# Interface mutations in a helical minibinder against an AP2 domain-containing protein

## The starting design

The starting design was a 66-residue minibinder with two helices, modelled against an AP2 domain-containing protein from Enterobacterales. The target sequence may represent a single domain of that protein.

Target: MYKNNNMKGKKEKLQTEANKAWNNIFSRINNNKAYRNVIVCNEWFTFSNFYEWFIDNYVEGWQLDKDIVGDGTTYGPQHCIYVPKEVNLLFRKVKTTYSKGVTKNGSGYQAQITINSNNMKLGTYPTVQEAENAYLNARYNRIEELKIIYPRIAHIL

Starting design: MTLRERIIRQLEKSIANYASAAEALSNHPDSEEGREEREILIEMIEVAAQSIDIMLQLLEAVEASQ

Structure prediction before any mutation:
Amino acid sequence: MYKNNNMKGKKEKLQTEANKAWNNIFSRINNNKAYRNVIVCNEWFTFSNFYEWFIDNYVEGWQLDKDIVGDGTTYGPQHCIYVPKEVNLLFRKVKTTYSKGVTKNGSGYQAQITINSNNMKLGTYPTVQEAENAYLNARYNRIEELKIIYPRIAHIL
Amino acid sequence: MTLRERIIRQLEKSIANYASAAEALSNHPDSEEGREEREILIEMIEVAAQSIDIMLQLLEAVEASQ
Repeated sequence: MYKNNNMKGKKEKLQTEANKAWNNIFSRINNNKAYRNVIVCNEWFTFSNFYEWFIDNYVEGWQLDKDIVGDGTTYGPQHCIYVPKEVNLLFRKVKTTYSKGVTKNGSGYQAQITINSNNMKLGTYPTVQEAENAYLNARYNRIEELKIIYPRIAHIL
Repeated sequence: MTLRERIIRQLEKSIANYASAAEALSNHPDSEEGREEREILIEMIEVAAQSIDIMLQLLEAVEASQ
């Protein structure tokens, strides 16, 4: 005769995932200069309050984000959302020499975009502007695809 | 409640979580059927240890600011 221990183990796994996310918030704030001006709402200094939000908002395999629905300054219940990594990457601000999705290629400029973990080359163009336009068109089309794939978050995209 | 008091109370909870998971692991049978639960308990210990370290760092920062 066996016992159904899967339910206990699933609850422990969920609490552990929440605690890892909670630890990561404070680790960033404590140790990463980019987070120097980022604050945590008062309630989230108590893990159980964070956990109450987490169980209603967490999606397995998705990432906690404070920049898409919030202004990037605050970890808190109305400032955060879970999103797929591919959504997060499309909205992540990056410091680049030219513009996002554009690199130098010989005497021209290559446009590329990452879709499903594959870096897709969109072409090489005579100017940065033409390469950027190719990237922006591909990005727009990808966002429209993501709205269909992830209807739960389509309204924020 | 002050920020310092919130940090201390959360530190105490993290220590209790560590102790509880460690005790459960020490009593858990070393069997193939128990492998998944033992792995969960080990991760719970690791996460609680990280929480303790985080809370100590925050407490140090608060005390340095006087």

All structures and outcomes were computed, so statements about binding describe predicted interface quality and were not tested by experiment.

Binder helix 2 ran along a helical stretch of the target. At one end, binder E36, I40, E43 and M44 faced a charged region containing target E12, K13 and K20. In the middle, binder V47, Q50 and S51 gathered around target N19 and N23. Farther along, binder I54, M55 and L58 covered the aromatic patch of target W22 and F26. From helix 1, L3 touched target F45, and Q10 reached target W22 and F47.

Each trial was compared with the template, meaning the best design up to that point.

## Helix 1 at the aromatic patch

In trial 1, Q10E was favored by the calculation. Binder Q10 had rested against target W22 and F47 and hydrogen-bonded to the F47 backbone. Glutamate kept that bond and the W22 contact, while leaning on target T46 in place of F47. A carboxylate is a strong acceptor for a backbone NH, which may explain the gain from a side chain of almost the same size. Q10E was carried forward.

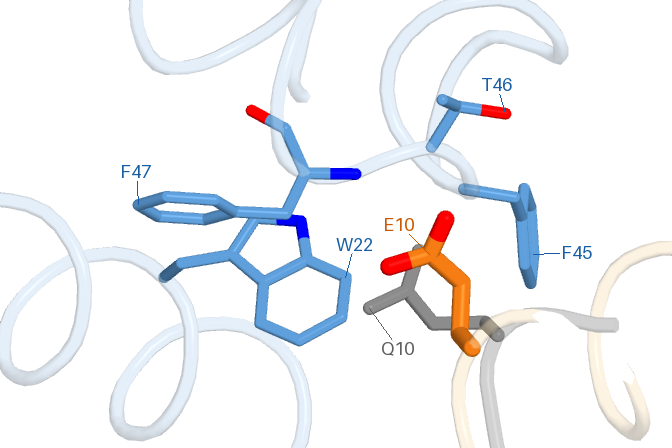
Q10E with target W22, F45, T46 and F47, showing the old side chain in gray, the new one in orange and target residues in blue. Only one of the repeated predictions is pictured each time, with dashes for its possible hydrogen bonds; the description keeps to bonds found in a majority of the models.

## Helix 2 along the target's helical face

Trial 2, Q50R, was predicted to weaken binding greatly. Binder Q50 had lain against target N23 and hydrogen-bonded to it. Arginine bonded instead to the backbone of target I29, with the binder in a different orientation. The longer, charged side chain probably could not reproduce the pairing of two amides.

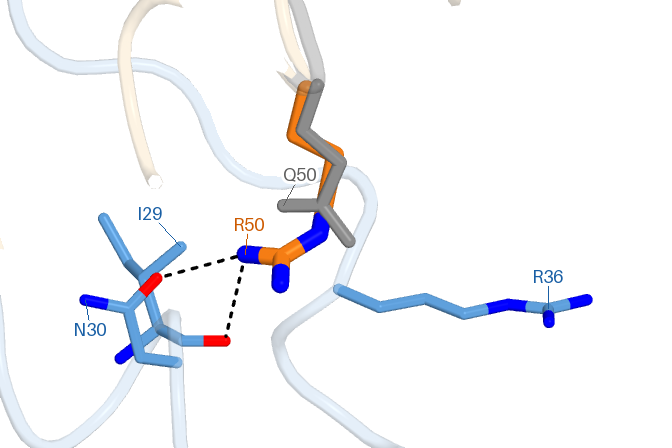
Q50R with target I29, N30 and R36, the template superimposed on the variant's pose.

The predicted effect of V47R in trial 3 was strongly negative. Binder V47 had nestled against target N19 and K20, with a backbone hydrogen bond to N23. The variant docked differently, its arginine touching target N30 and bonding to that residue's backbone. This suggested that the valine's site had little room for a long side chain, particularly a cation beside target K20.

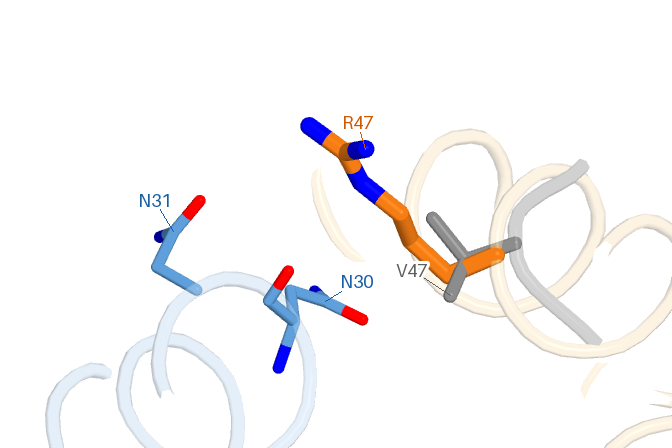
V47R with target N30 and N31, the template superimposed on the variant's pose.

With I40K in trial 4, the modelled interface deteriorated sharply. Binder I40 had leaned on target K13, whereas lysine only grazed target E12 and the binder was displaced. Isoleucine can cover the aliphatic stem of a lysine, and replacing it plausibly exchanged that contact for charge repulsion.

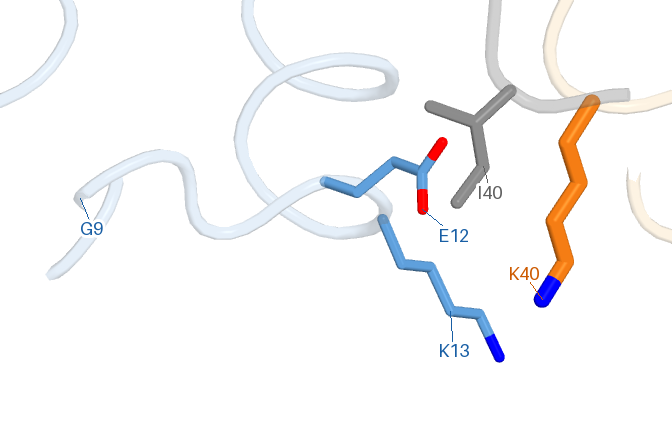
I40K with target G9, E12 and K13.

Trial 5 combined M44D and Q57D and was heavily disfavored by the calculation. In the template, binder M44 touched target E12, and binder Q57 contacted and hydrogen-bonded to target N30. The variant could not be placed reliably. D44 may have been repelled by target E12, and D57 may have been too short to reach target N30, but their effects were not separated.

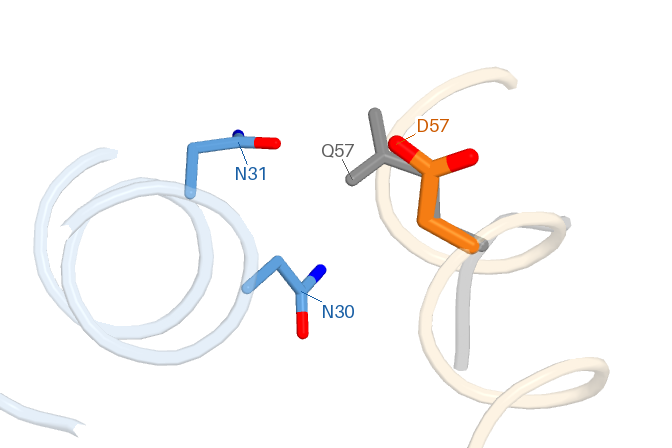
Q57D with target N30 and N31, the variant superimposed on the template's pose.

In trial 6, Q50M was predicted to weaken binding by a wide margin. Methionine still touched target N23, but the glutamine's hydrogen bond was gone and the binder moved somewhat. Because the two side chains have similar reach, the result pointed to the amide as the useful feature.

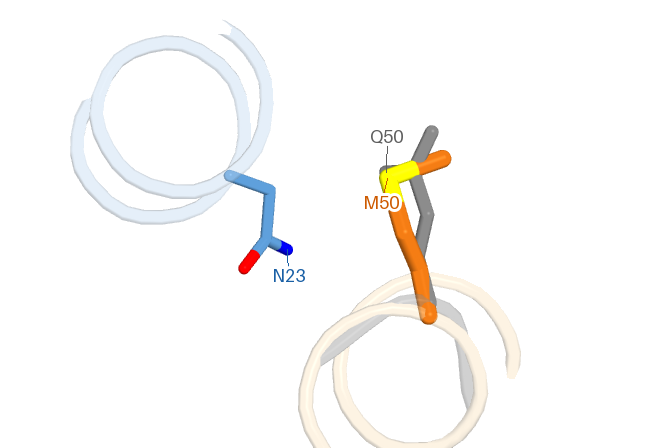
Q50M with target N23.

Trial 7 paired Q50M with L58F, and the predicted effect was again strongly negative. Binder M50 met target N23 without a hydrogen bond. Near the end of helix 2, L58 had touched target F26, and phenylalanine extended this contact to I29, N30 and F45. Binder R6 also gained a hydrogen bond to target T46, and binder E10 a contact with target F47. The broader footprint evidently did not compensate for losing the glutamine.

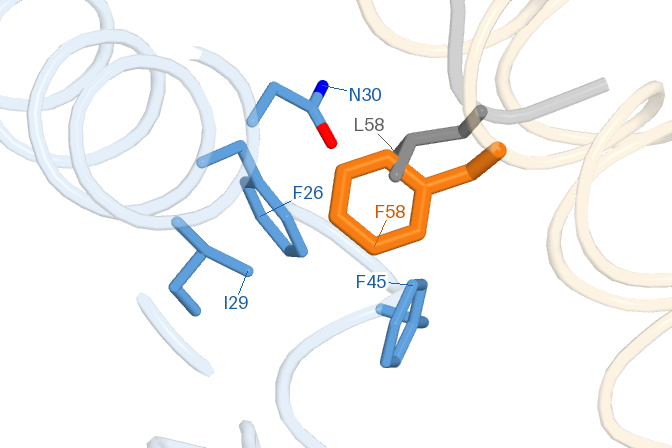
L58F with target F26, I29, N30 and F45.

## Binder glutamates on the two helices

In trial 8, E10R and E37R together were disfavored by the calculation. Binder E10 had occupied the site formed by target W22, T46 and F47, while E37, early in helix 2, had no lasting partner. In the rearranged complex, binder R37 lay against target W22 and F47 and hydrogen-bonded to N19. Binder R10 moved to target R36 and N37, bringing two positive charges close together.

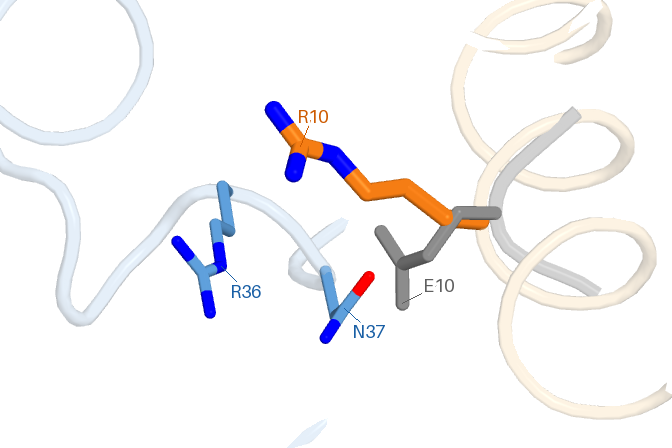
E10R with target R36 and N37, the template superimposed on the double variant's pose.

Trial 9 tested E10R alone, and the modelled interface deteriorated severely. The binder again took up another orientation, with R10 hydrogen-bonded to target N37 and near the positive charge of target R36. An arginine side chain cannot accept a hydrogen bond from a backbone NH, which could explain why it ranked below both glutamate and glutamine. The smaller loss in trial 8 suggested that E37R partly offset E10R, although in a binding mode unlike the template's.

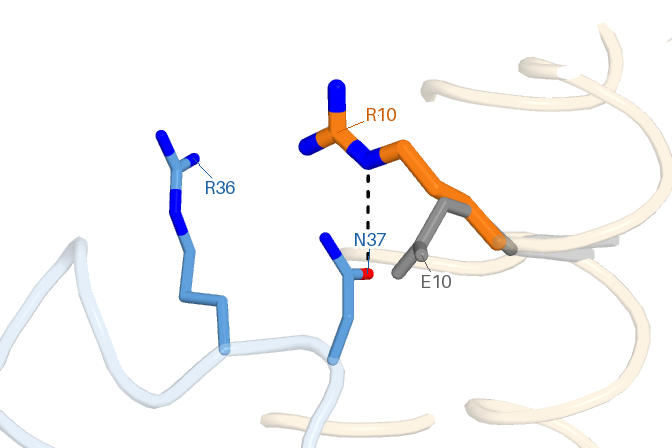
E10R with target R36 and N37, the template superimposed on the single variant's pose.

## The F26 surface and the charged end

In trial 10, I54M was strongly disfavored by the calculation. Binder I54, on helix 2, had sat against target N23 and F26, and the methionine variant had no dependable docking arrangement. A flexible, unbranched side chain may have fitted this surface less well than a compact, branched one.

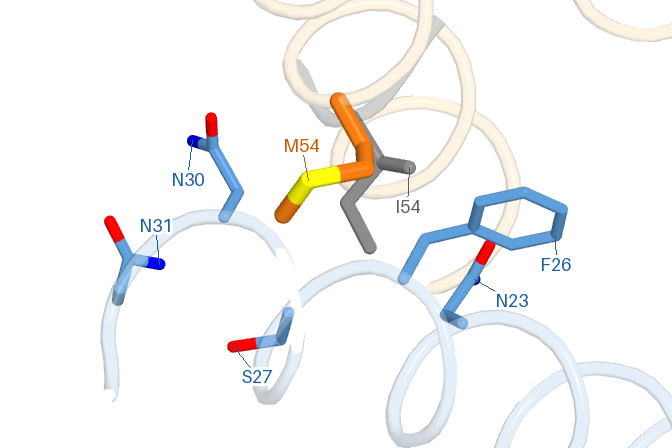
I54M with target N23, F26, S27, N30 and N31.

E37V, in trial 11, had a large negative predicted effect. Neither glutamate nor valine engaged the target consistently at this binder position. Elsewhere, binder R6 gained a hydrogen bond to target T46, and binder E10 a contact with target F47. The contacts did not explain the loss.

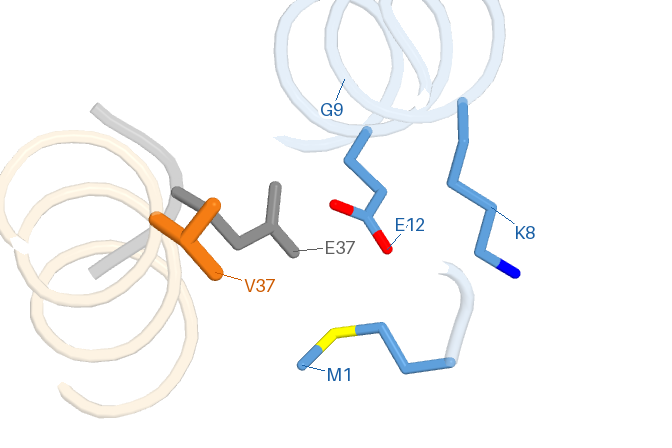
E37V with target M1, K8, G9 and E12.

Trial 12 combined A24R and I54L and was predicted to strengthen binding. On helix 1, A24 had made no persistent contact, whereas arginine formed a salt bridge with target E12 despite the nearby positive charge of target K8. Binder L54 retained the isoleucine's contacts with target N23 and F26, and added contact with S27 and a backbone hydrogen bond to N30. Binder M55 now touched target F26, binder L58 reached target N30, and binder R6 hydrogen-bonded to target T46.

Arginine's length may have extended the interface, and leucine, which branches farther from the backbone than isoleucine, may have seated helix 2 more closely. Neither mutation was tested alone, so the gain belonged to the pair. Both joined Q10E in the template.

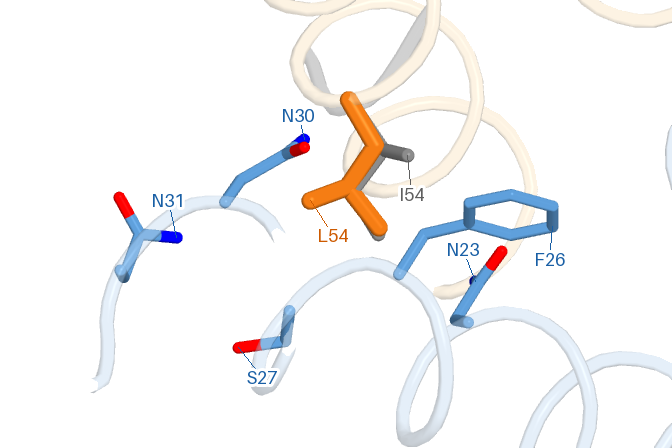
I54L with target N23, F26, S27, N30 and N31.

## The ends of helix 2

With E36D in trial 13, the modelled interface deteriorated markedly. Binder E36 had formed a salt bridge with target K13 in the starting design but had no regular partner in the template. With aspartate, the binder's placement became uncertain. The template's contacts offered no explanation, although aspartate's shorter reach and lower helix propensity were possible causes.

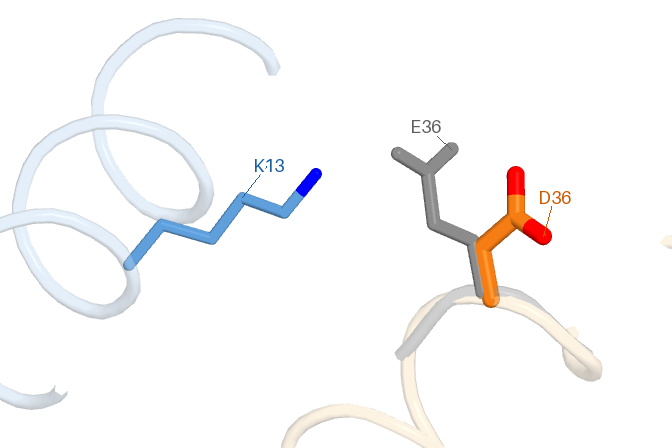
E36D with target K13, the variant superimposed on the template's pose.

Trial 14, Q57Y, was predicted to weaken binding substantially. Binder Q57 had rested on target N30, but tyrosine found no stable partner. The binder slipped, and its L54 lost the backbone hydrogen bond to target N30 while its L58 lost contact with the same residue. The bulky ring may have been hard to accommodate at this polar edge.

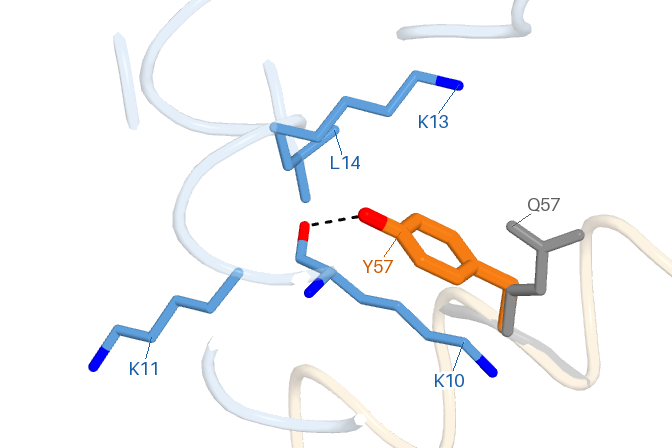
Q57Y with target K10, K11, K13 and L14, the template superimposed on the variant's pose.

## The central asparagines

In trial 15, V47S was heavily disfavored by the calculation. Serine hydrogen-bonded to target N19 through both side chain and backbone, but the valine's packing against N19 and K20 and its backbone bond to N23 disappeared. Binder E43 also lost contact with target T16. Together with V47R, this suggested that the site called for a compact nonpolar group, for which new hydrogen bonds were a poor substitute.

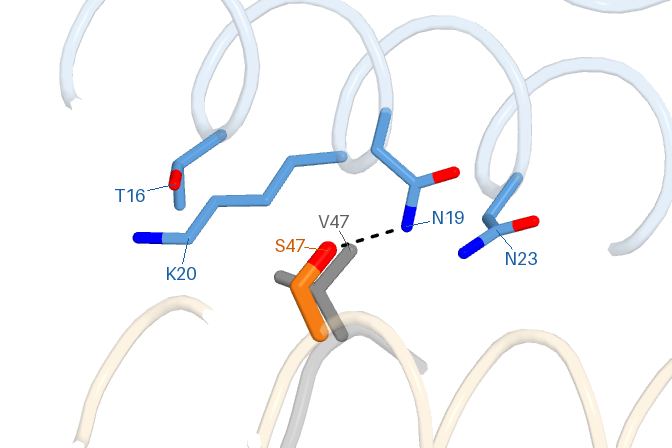
V47S with target T16, N19, K20 and N23.

The predicted effect of S51E in trial 16 was strongly negative. Binder S51 had hydrogen-bonded to target N23 in the middle of the interface, and the variant gave no trustworthy model of the complex. Glutamate was probably too large for this close approach, and burying its charge would have added a further cost.

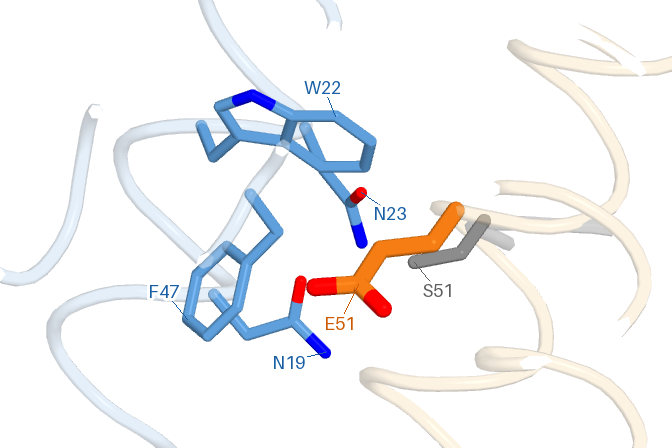
S51E with target N19, W22, N23 and F47, the variant superimposed on the template's pose.

## The binder loop and the second half of helix 2

Trial 17, H28V, left the modelled interface about as good as before. Neither side chain at this binder loop position held a contact with the target. A salt bridge appeared between binder E36 and target K13 without a clear overall benefit, and the template kept H28.

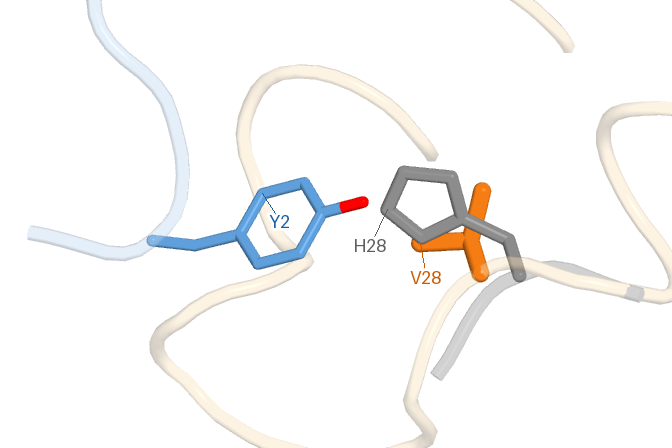
H28V with target Y2.

In trial 18, L58M was predicted to weaken binding greatly. Binder L58 had spanned target F26 and N30, and with methionine the binder's position could not be established. Since phenylalanine had also failed to rescue Q50M, leucine's shape may have mattered more here than hydrophobicity alone.

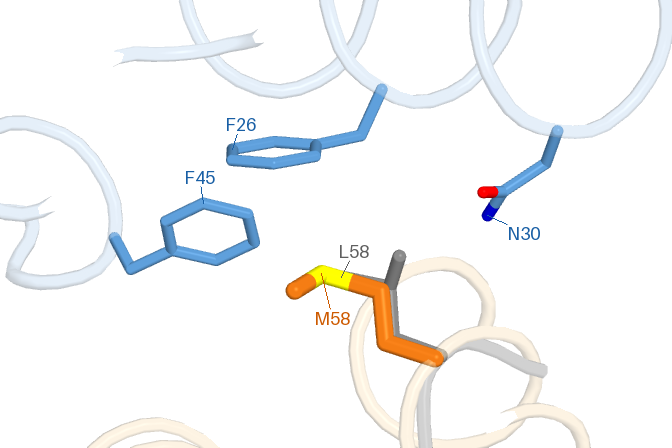
L58M with target F26, N30 and F45, the variant superimposed on the template's pose.

With Q50S in trial 19, the modelled interface deteriorated sharply. The template's glutamine both touched and hydrogen-bonded to target N23, while the serine variant could not be docked with confidence. Serine is polar but was probably too short. Alongside the arginine and methionine variants, it implied that binder position 50 depended on both suitable length and hydrogen-bonding ability.

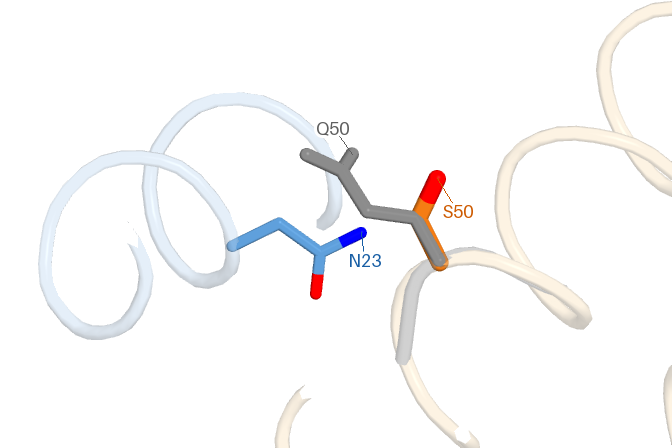
Q50S with target N23, the variant superimposed on the template's pose.

## The complete interface

The best design was that of trial 12, carrying Q10E, A24R and I54L. The calculation favored it by a large margin over the starting design, and its interface was predicted with confidence.

Final design: MTLRERIIRELEKSIANYASAAERLSNHPDSEEGREEREILIEMIEVAAQSIDLMLQLLEAVEASQ

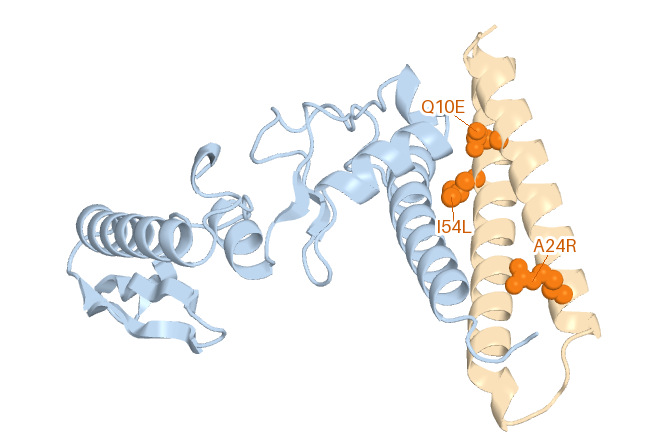
The final complex, with the target in pale blue, the binder in pale orange and the side chains changed by Q10E, A24R and I54L as orange spheres.

For this target, the predictions favored a helix fitted closely around target N19 and N23. That meant a compact nonpolar residue at binder position 47, a glutamine amide at 50 and a small hydrogen-bonding serine at 51. Against target F26 and N30, they favored leucines at binder positions 54 and 58, bordered by glutamine at 57. On helix 1, glutamate at position 10 was the preferred partner for the target F47 backbone. Binder L3, R6 and M55 also covered the aromatic patch but were never varied.

At the charged end, the favored design laid nonpolar I40 and M44 against target K13 and E12, and paired binder E43 with target K20. Binder R24 reached target E12, though its predicted benefit was seen only together with L54.

The predictions argued against positive charge at binder positions 10, 40, 47 and 50, methionine at 50, 54 and 58, serine at 47 and 50, glutamate at 51 and tyrosine at 57, as well as aspartates at 44 and 57 together. They also favored keeping binder E36 and E37, so a lack of direct contact did not make a position safe to mutate.